# Mutating a nanobody against ThiS

The target is the bacterial thiamine biosynthesis protein ThiS.

Target sequence: MSKIKIILNGEEKEVNEKSTVKEILGILKLKSPMLVVEKNLEIVQKDQYENCYLQDGDKIEVVSFFGGG

Starting nanobody, numbered sequentially along the chain: QVQLVESGGGLVQAGDSLRLSCAASGRTDDIYFIAWFRQAPGKEREFVAAIRLQSGMTYYADSVRGRFTISKDNAKNTVNLRMNSLKSEDTAIYYCAAYEFGRGRSAVYSDSYTYWGQGTQVTVSS

Here is the predicted structure of the unmutated complex.
Amino acid sequence: MSKIKIILNGEEKEVNEKSTVKEILGILKLKSPMLVVEKNLEIVQKDQYENCYLQDGDKIEVVSFFGGG
Amino acid sequence: QVQLVESGGGLVQAGDSLRLSCAASGRTDDIYFIAWFRQAPGKEREFVAAIRLQSGMTYYADSVRGRFTISKDNAKNTVNLRMNSLKSEDTAIYYCAAYEFGRGRSAVYSDSYTYWGQGTQVTVSS
């Protein structure tokens, strides 16, 4: 499986070619209903997570707003 | 470096409204959110509200939702907190804070924020 490189929360990560935003959230183990996800400074809506494919060099920002500990 | 300066605090009566401002200067290109936190005597700083600078999207703590409004004024390079229906439990020092891109941490935790103002006192008398 070919790998691509993305910038996830400011850090370089290698992920499989054809990885989706949903798969990245799984790696981060984030389930909060109060997530903000942006790809290249554009919001990725929750209903697009499964269909939003990553490209080499994509910049992904994921921020949560839950205060559970 | 980013500098944040709060203003607009004061003494008000319960039920009054008050508007806080946070003036941001310096290198703001890397700033993702501006947020307000507050700290009552003997308590930890708690998240109040945040605004995503590019999009204007807003987020609120449950304790203030419906009463407080965070907004930005691009012409003045300020972030404002309009506080309506103030209660005595809103008494605190209010801090403006900046969240940088790439933090990867929850935005409701104060230690996720890099830059802080000096704070402005809000006192709500009954």

Every structure and outcome described here comes from computation, and no affinity has been measured.

## R52K/A107L

R52K/A107L underperforms the starting nanobody in silico. In that parent, R52 of CDR2 forms a salt bridge with ThiS E38, while A107 of CDR3 hydrogen-bonds backbone to backbone with ThiS S64 and rests against ThiS F65. The candidate cannot be placed reliably on the target. Lysine may bridge less well, or leucine may crowd the paired backbones, but the effects cannot be separated. Neither mutation is kept.

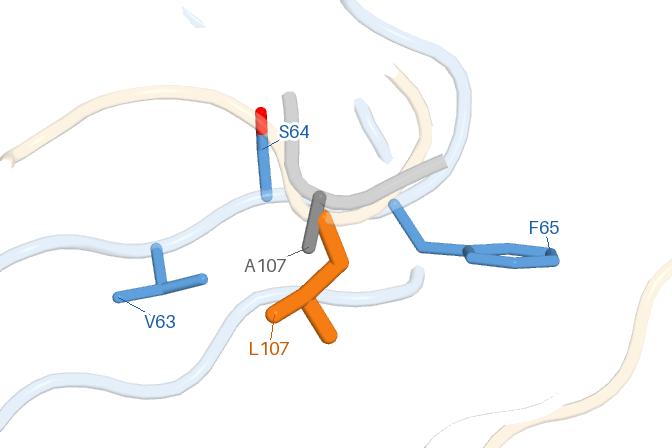
A107L beside ThiS V63, S64 and F65, with the old side chain gray, the new one orange and target residues blue. These views use one predicted model apiece and draw its polar contacts as dashes; only those that persist from model to model count as bonds in the text.

## Y32M/Y99F/F101R

Y32M/Y99F/F101R is predicted to boost binding and becomes the parent. In CDR1, M32 gives up the tyrosine's hydrogen bond to ThiS E38 but still lies against E38 and V63. In CDR3, F99 keeps the contact with ThiS V63. R101 touches ThiS L41 and E61, as the phenylalanine does, and adds a salt bridge to E38.

Nearby, the nanobody's F33 reaches ThiS V36, and its R52 settles against E38 and hydrogen-bonds to the L41 backbone. Arginine at 101 plausibly suits this mixed surface, offering an aliphatic stem to the leucine and a charge to the glutamates, although the gain belongs to all three mutations together.

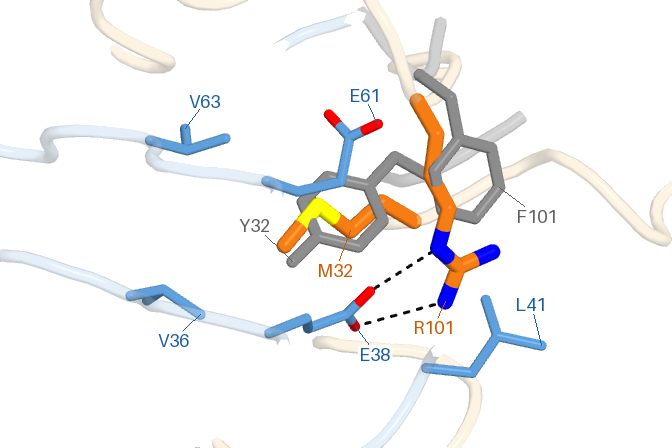
Y32M and F101R with ThiS V36, E38, L41, E61 and V63.

## Y59K/R101S/R105D

Y59K/R101S/R105D is expected to hurt badly and is discarded. It removes the Y59 ring from ThiS V36 and F65, and the arginine that pairs with ThiS E38. It also reverses the charge of R105, which only grazes ThiS V62, V63 and S64. No dependable complex emerges, so lost packing and lost charge pairing are only likely explanations.

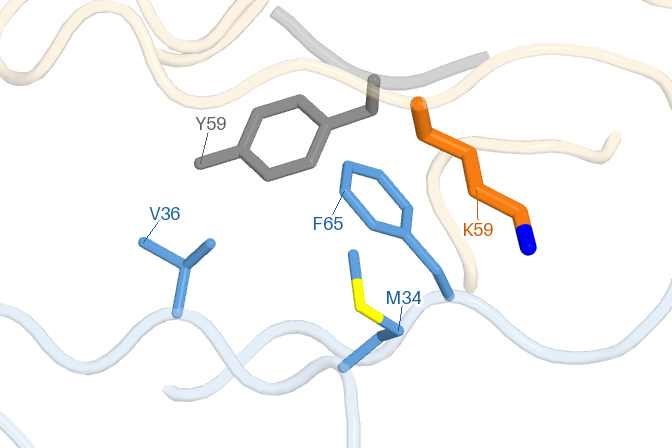
Y59K near ThiS M34, V36 and F65.

## G104N

G104N, in CDR3, is computed to be unfavorable, so glycine stays. The glycine skims ThiS N9 and V62, and the asparagine touches V62 and V63 just as lightly. Meanwhile the nanobody's S106 loses its hydrogen bond to the ThiS S64 backbone. The loop may rely on glycine's conformational freedom here.

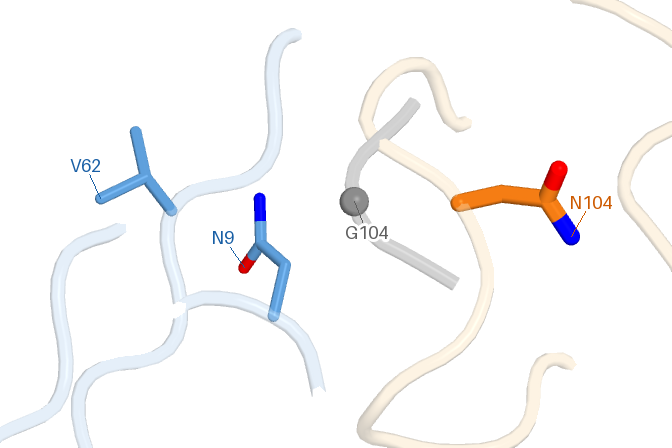
G104N with ThiS N9 and V62.

## Q54A/S106L

Q54A/S106L is predicted to diminish binding and is dropped. Both parent side chains hydrogen-bond to the target backbone, Q54 at ThiS L41 and S106 at ThiS S64. A54 makes no lasting contact, and L106 merely brushes ThiS S64 and F66. The nanobody's R52 also loses its bond to L41. New contacts from its R105 to ThiS L28 and L30 apparently fail to compensate.

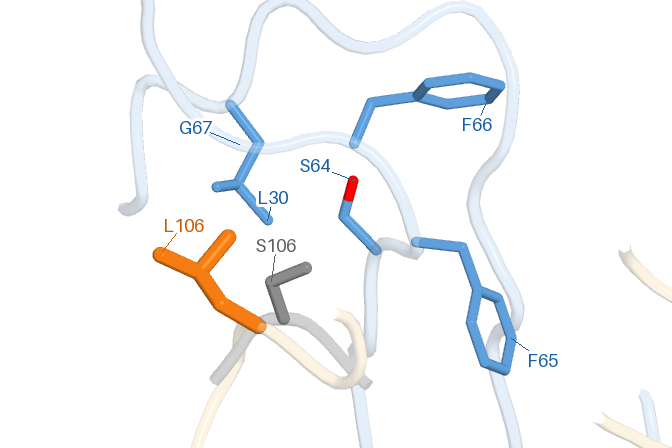
S106L among ThiS L30, S64, F65, F66 and G67.

## A107G

A107G leaves predicted binding essentially unchanged, and the parent stands. Glycine keeps the backbone bond to ThiS S64 but lacks the methyl that meets ThiS F65. The nanobody's R105 and Y109 gain contacts with ThiS L28 and G68, respectively, while its R52 and S106 lose hydrogen bonds to the target backbone. These changes may simply cancel.

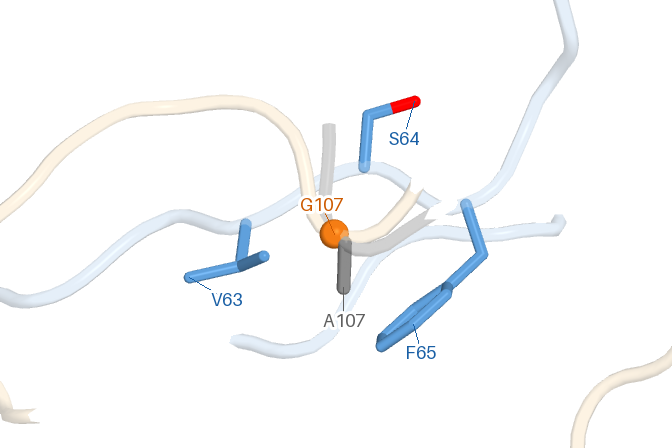
A107G alongside ThiS V63, S64 and F65.

## R52Y

R52Y outperforms the parent in silico and is carried forward. The arginine touches ThiS E38 and I43, with a salt bridge to E38 and a hydrogen bond to the L41 backbone. Tyrosine gives up those polar interactions but makes its own hydrogen bond to E38 and extends the packing to ThiS V36. An aromatic ring tipped with a hydroxyl seems a good match for a glutamate flanked by hydrophobic residues.

Elsewhere on the nanobody, Q54 now meets ThiS I43, and R105 touches ThiS L28 and bonds through its backbone to S64. Y59 loses contact with ThiS V36, and S106 loses its bond to ThiS S64.

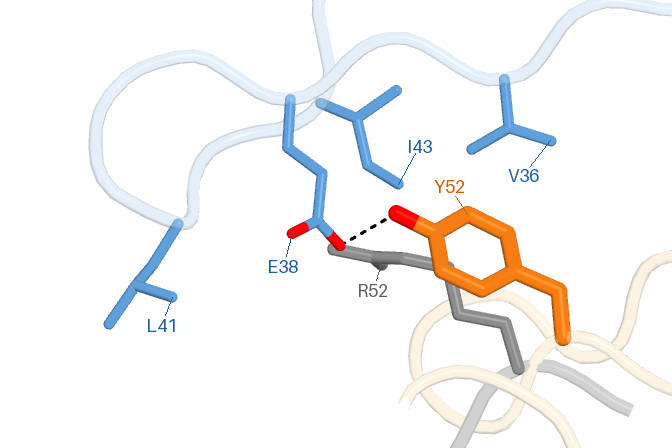
R52Y with ThiS V36, E38, L41 and I43.

## R101K/S106D

R101K/S106D is computed to be strongly unfavorable and is not kept. In the parent, R101 bridges to ThiS E38 and lies against L41 and E61, whereas S106 only skirts ThiS V63, S64 and F66. The candidate has no trustworthy binding geometry. Lysine may not reproduce arginine's reach and hydrogen bonding, or aspartate may be costly to bring against uncharged residues.

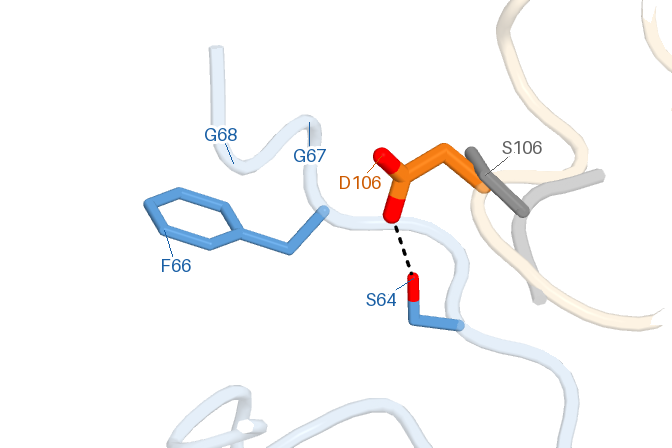
S106D near ThiS S64, F66, G67 and G68.

## R105I

R105I makes no appreciable difference in silico, so arginine remains. Isoleucine leans on ThiS L30 instead of L28 and preserves the backbone-to-backbone bond with ThiS S64, though a further bond to S64 goes. The main chain seems to matter more here than the charge.

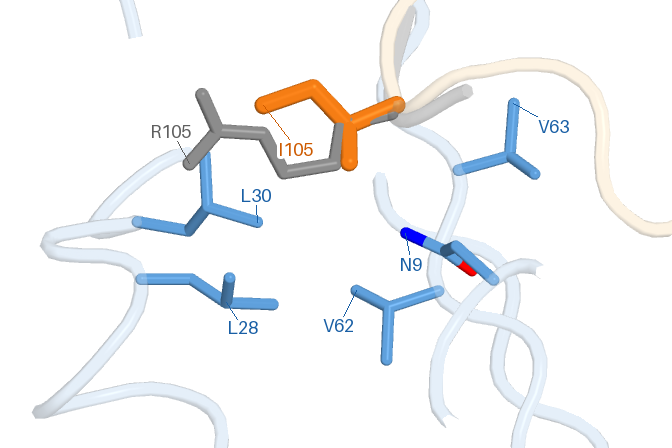
R105I with ThiS N9, L28, L30, V62 and V63.

## A107G/V108N

A107G/V108N is expected to help, and this candidate becomes the parent. G107 again keeps its backbone bond to ThiS S64 and releases F65. Where V108 touches only ThiS F65, N108 touches F65 and F66 and hydrogen-bonds to the F66 backbone. The nanobody's Y109 also gains F66, while its R105 stops packing against ThiS L28.

Because A107G alone is neutral in an earlier parent, the asparagine amide is a plausible source of the gain. V108N is not tested alone, however, and glycine may help position it.

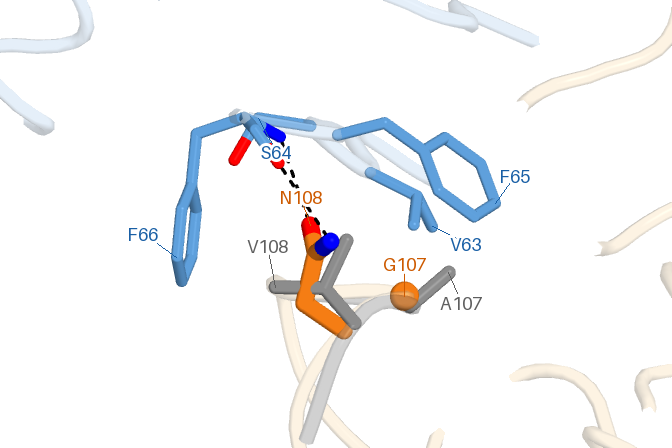
V108N and A107G along ThiS V63, S64, F65 and F66.

## S106L

S106L by itself is computed to be neutral and is not adopted. Serine and leucine both make only glancing contact around ThiS V63 and S64, and the nanobody's Y109 loses ThiS F66 at little apparent cost. This hints that Q54A matters in Q54A/S106L, although serine in that earlier parent also has a hydrogen bond to lose.

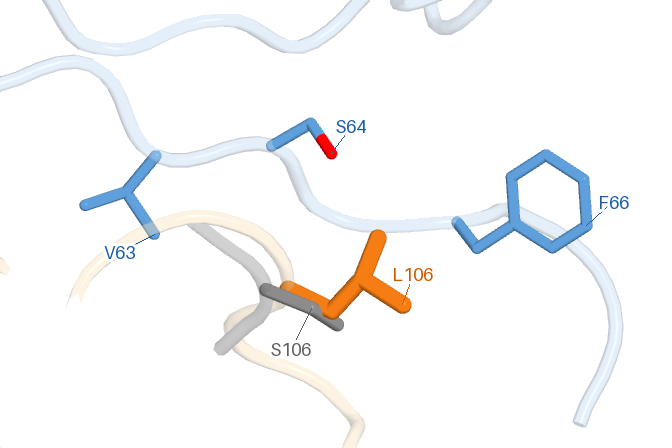
S106L beside ThiS V63, S64 and F66.

## F33Y/F99S

F33Y/F99S underperforms by a wide margin in silico and is discarded. F33 spans ThiS V36, V63 and F65, but Y33 loses V36, as does the nanobody's M32. S99 no longer holds the phenylalanine's contact with ThiS V63. Poorer coverage of this hydrophobic patch probably explains the result, with either mutation or both responsible.

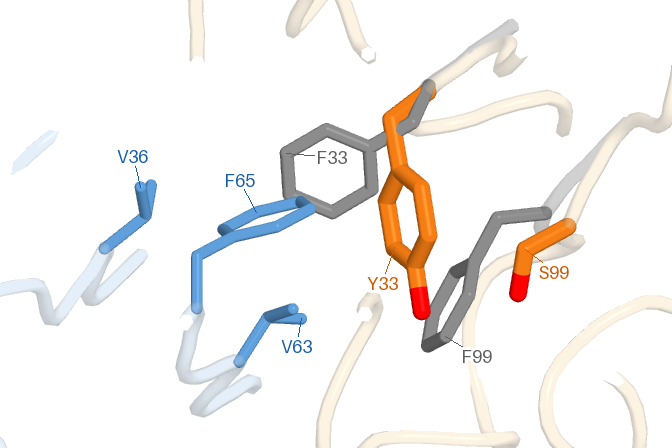
F33Y and F99S with ThiS V36, V63 and F65.

## Q54S/R101N/G104T

Q54S/R101N/G104T is predicted to diminish binding sharply, leaving the parent in place. The complex is too uncertain for new contacts to be read. Serine may be too short to reach ThiS L41 and I43 as Q54 does, and asparagine cannot replace the salt bridge from R101 to ThiS E38. Threonine may also constrain the loop at G104, which hardly meets the target.

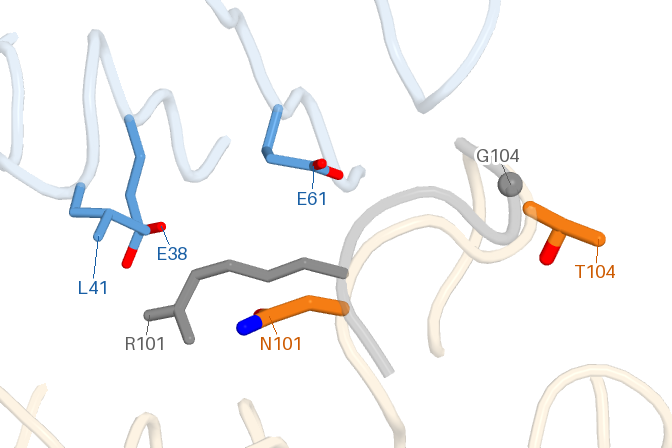
R101N and G104T with ThiS E38, L41 and E61.

## Y59L

Y59L, in CDR2, is expected to hurt, and tyrosine is retained. The ring covers ThiS M34, V36 and F65, whereas leucine misses V36. In CDR3, R105 loses its backbone bonds to ThiS S64, although S106 picks up S64 and F66. Hydrophobicity alone appears insufficient at 59, where the ring's breadth may count.

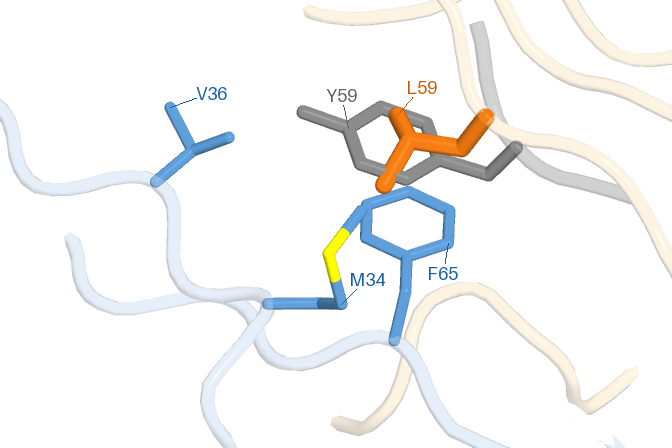
Y59L beside ThiS M34, V36 and F65.

## F33M/R103K

F33M/R103K is computed to be unfavorable and is set aside. M33 keeps ThiS V63 and F65 but loses V36, while either residue at 103 just grazes ThiS N9. The nanobody shifts, with M32 and Y52 also leaving ThiS V36, and Q54 leaving ThiS I43. The contacts point toward the missing ring, though the pair does not isolate it.

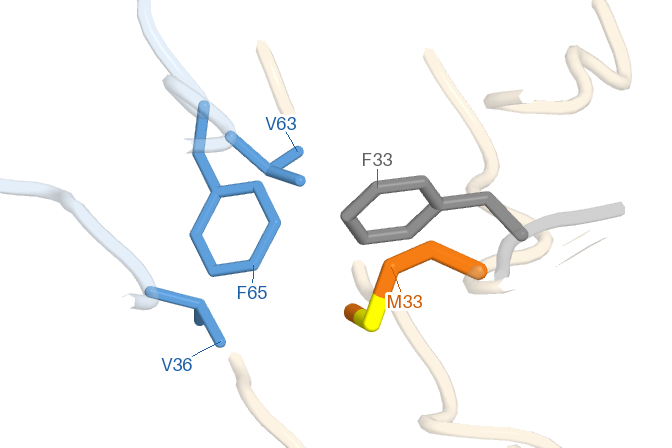
F33M with ThiS V36, V63 and F65.

## M32G/Y52R/R101L

M32G/Y52R/R101L greatly underperforms in silico and is not kept. G32 abandons the methionine's contacts with ThiS V36, E38, E61 and V63. R52 regains a salt bridge to ThiS E38 but lacks the tyrosine's contacts with V36 and I43, and L101 retains only ThiS E61. The nanobody moves, separating Q54 from ThiS I43 and breaking the bonds from R105 to ThiS S64. The restored salt bridge apparently cannot offset so much loss.

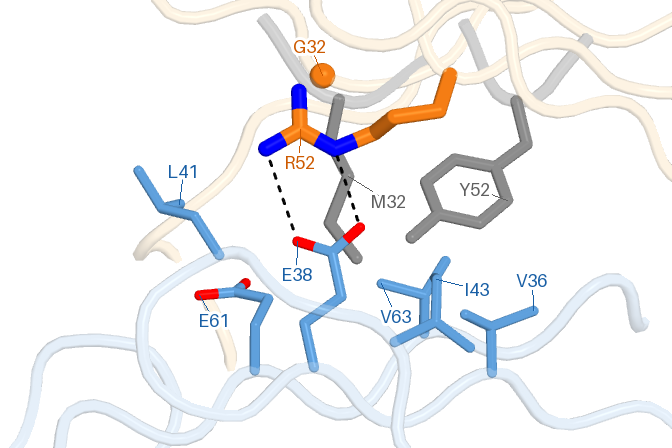
Y52R and M32G among ThiS V36, E38, L41, I43, E61 and V63.

## D30N

D30N is predicted to have little effect, and the parent is retained. Neither side chain at this CDR1 position makes persistent contact with ThiS, which fits the indifference to charge.

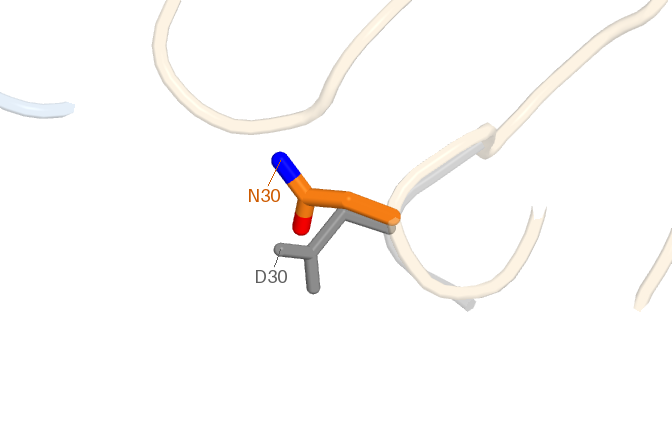
D30N, with no ThiS residue close enough to be drawn.

## The resulting nanobody

The best design carries Y32M/R52Y/Y99F/F101R/A107G/V108N. It far outperforms the starting nanobody in silico, and its interface is predicted with confidence.

Final sequence: QVQLVESGGGLVQAGDSLRLSCAASGRTDDIMFIAWFRQAPGKEREFVAAIYLQSGMTYYADSVRGRFTISKDNAKNTVNLRMNSLKSEDTAIYYCAAFERGRGRSGNYSDSYTYWGQGTQVTVSS

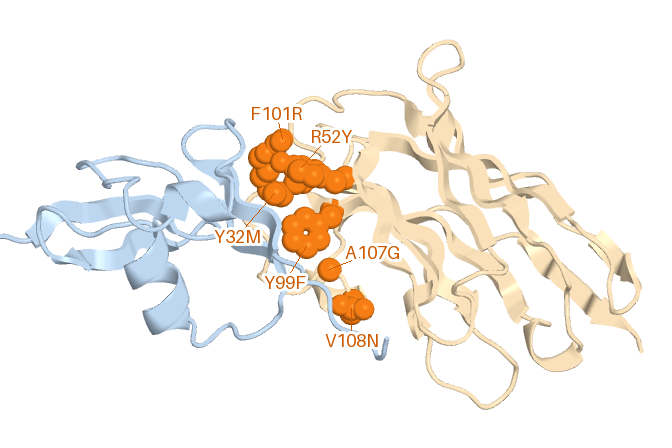
The whole final complex, with ThiS pale blue, the nanobody pale orange and side chains that differ from the start as orange spheres.

## What ThiS wants from a binder

The predictions favor broad hydrophobic coverage of ThiS V36, V63 and F65, supplied by the nanobody's M32, F33, Y59 and F99, with F47 and A50 also against F65. Around ThiS E38, they favor side chains that combine packing with a polar tip: tyrosine at nanobody position 52 and arginine at 101, with Q54 reaching the ThiS L41 backbone.

Along ThiS S64 to F66, backbone recognition appears central. The nanobody's R105 and G107 pair with S64 through their main chains, and its N108 offers an amide to the F66 backbone. Nanobody positions 30, 105 and 106 tolerate the single mutations tried.

The predictions argue against replacing G104 or the ring of Y59. Every candidate that replaces F33, F99 or R101 also fares worse, even with lysine at 101, although those changes always come with other mutations.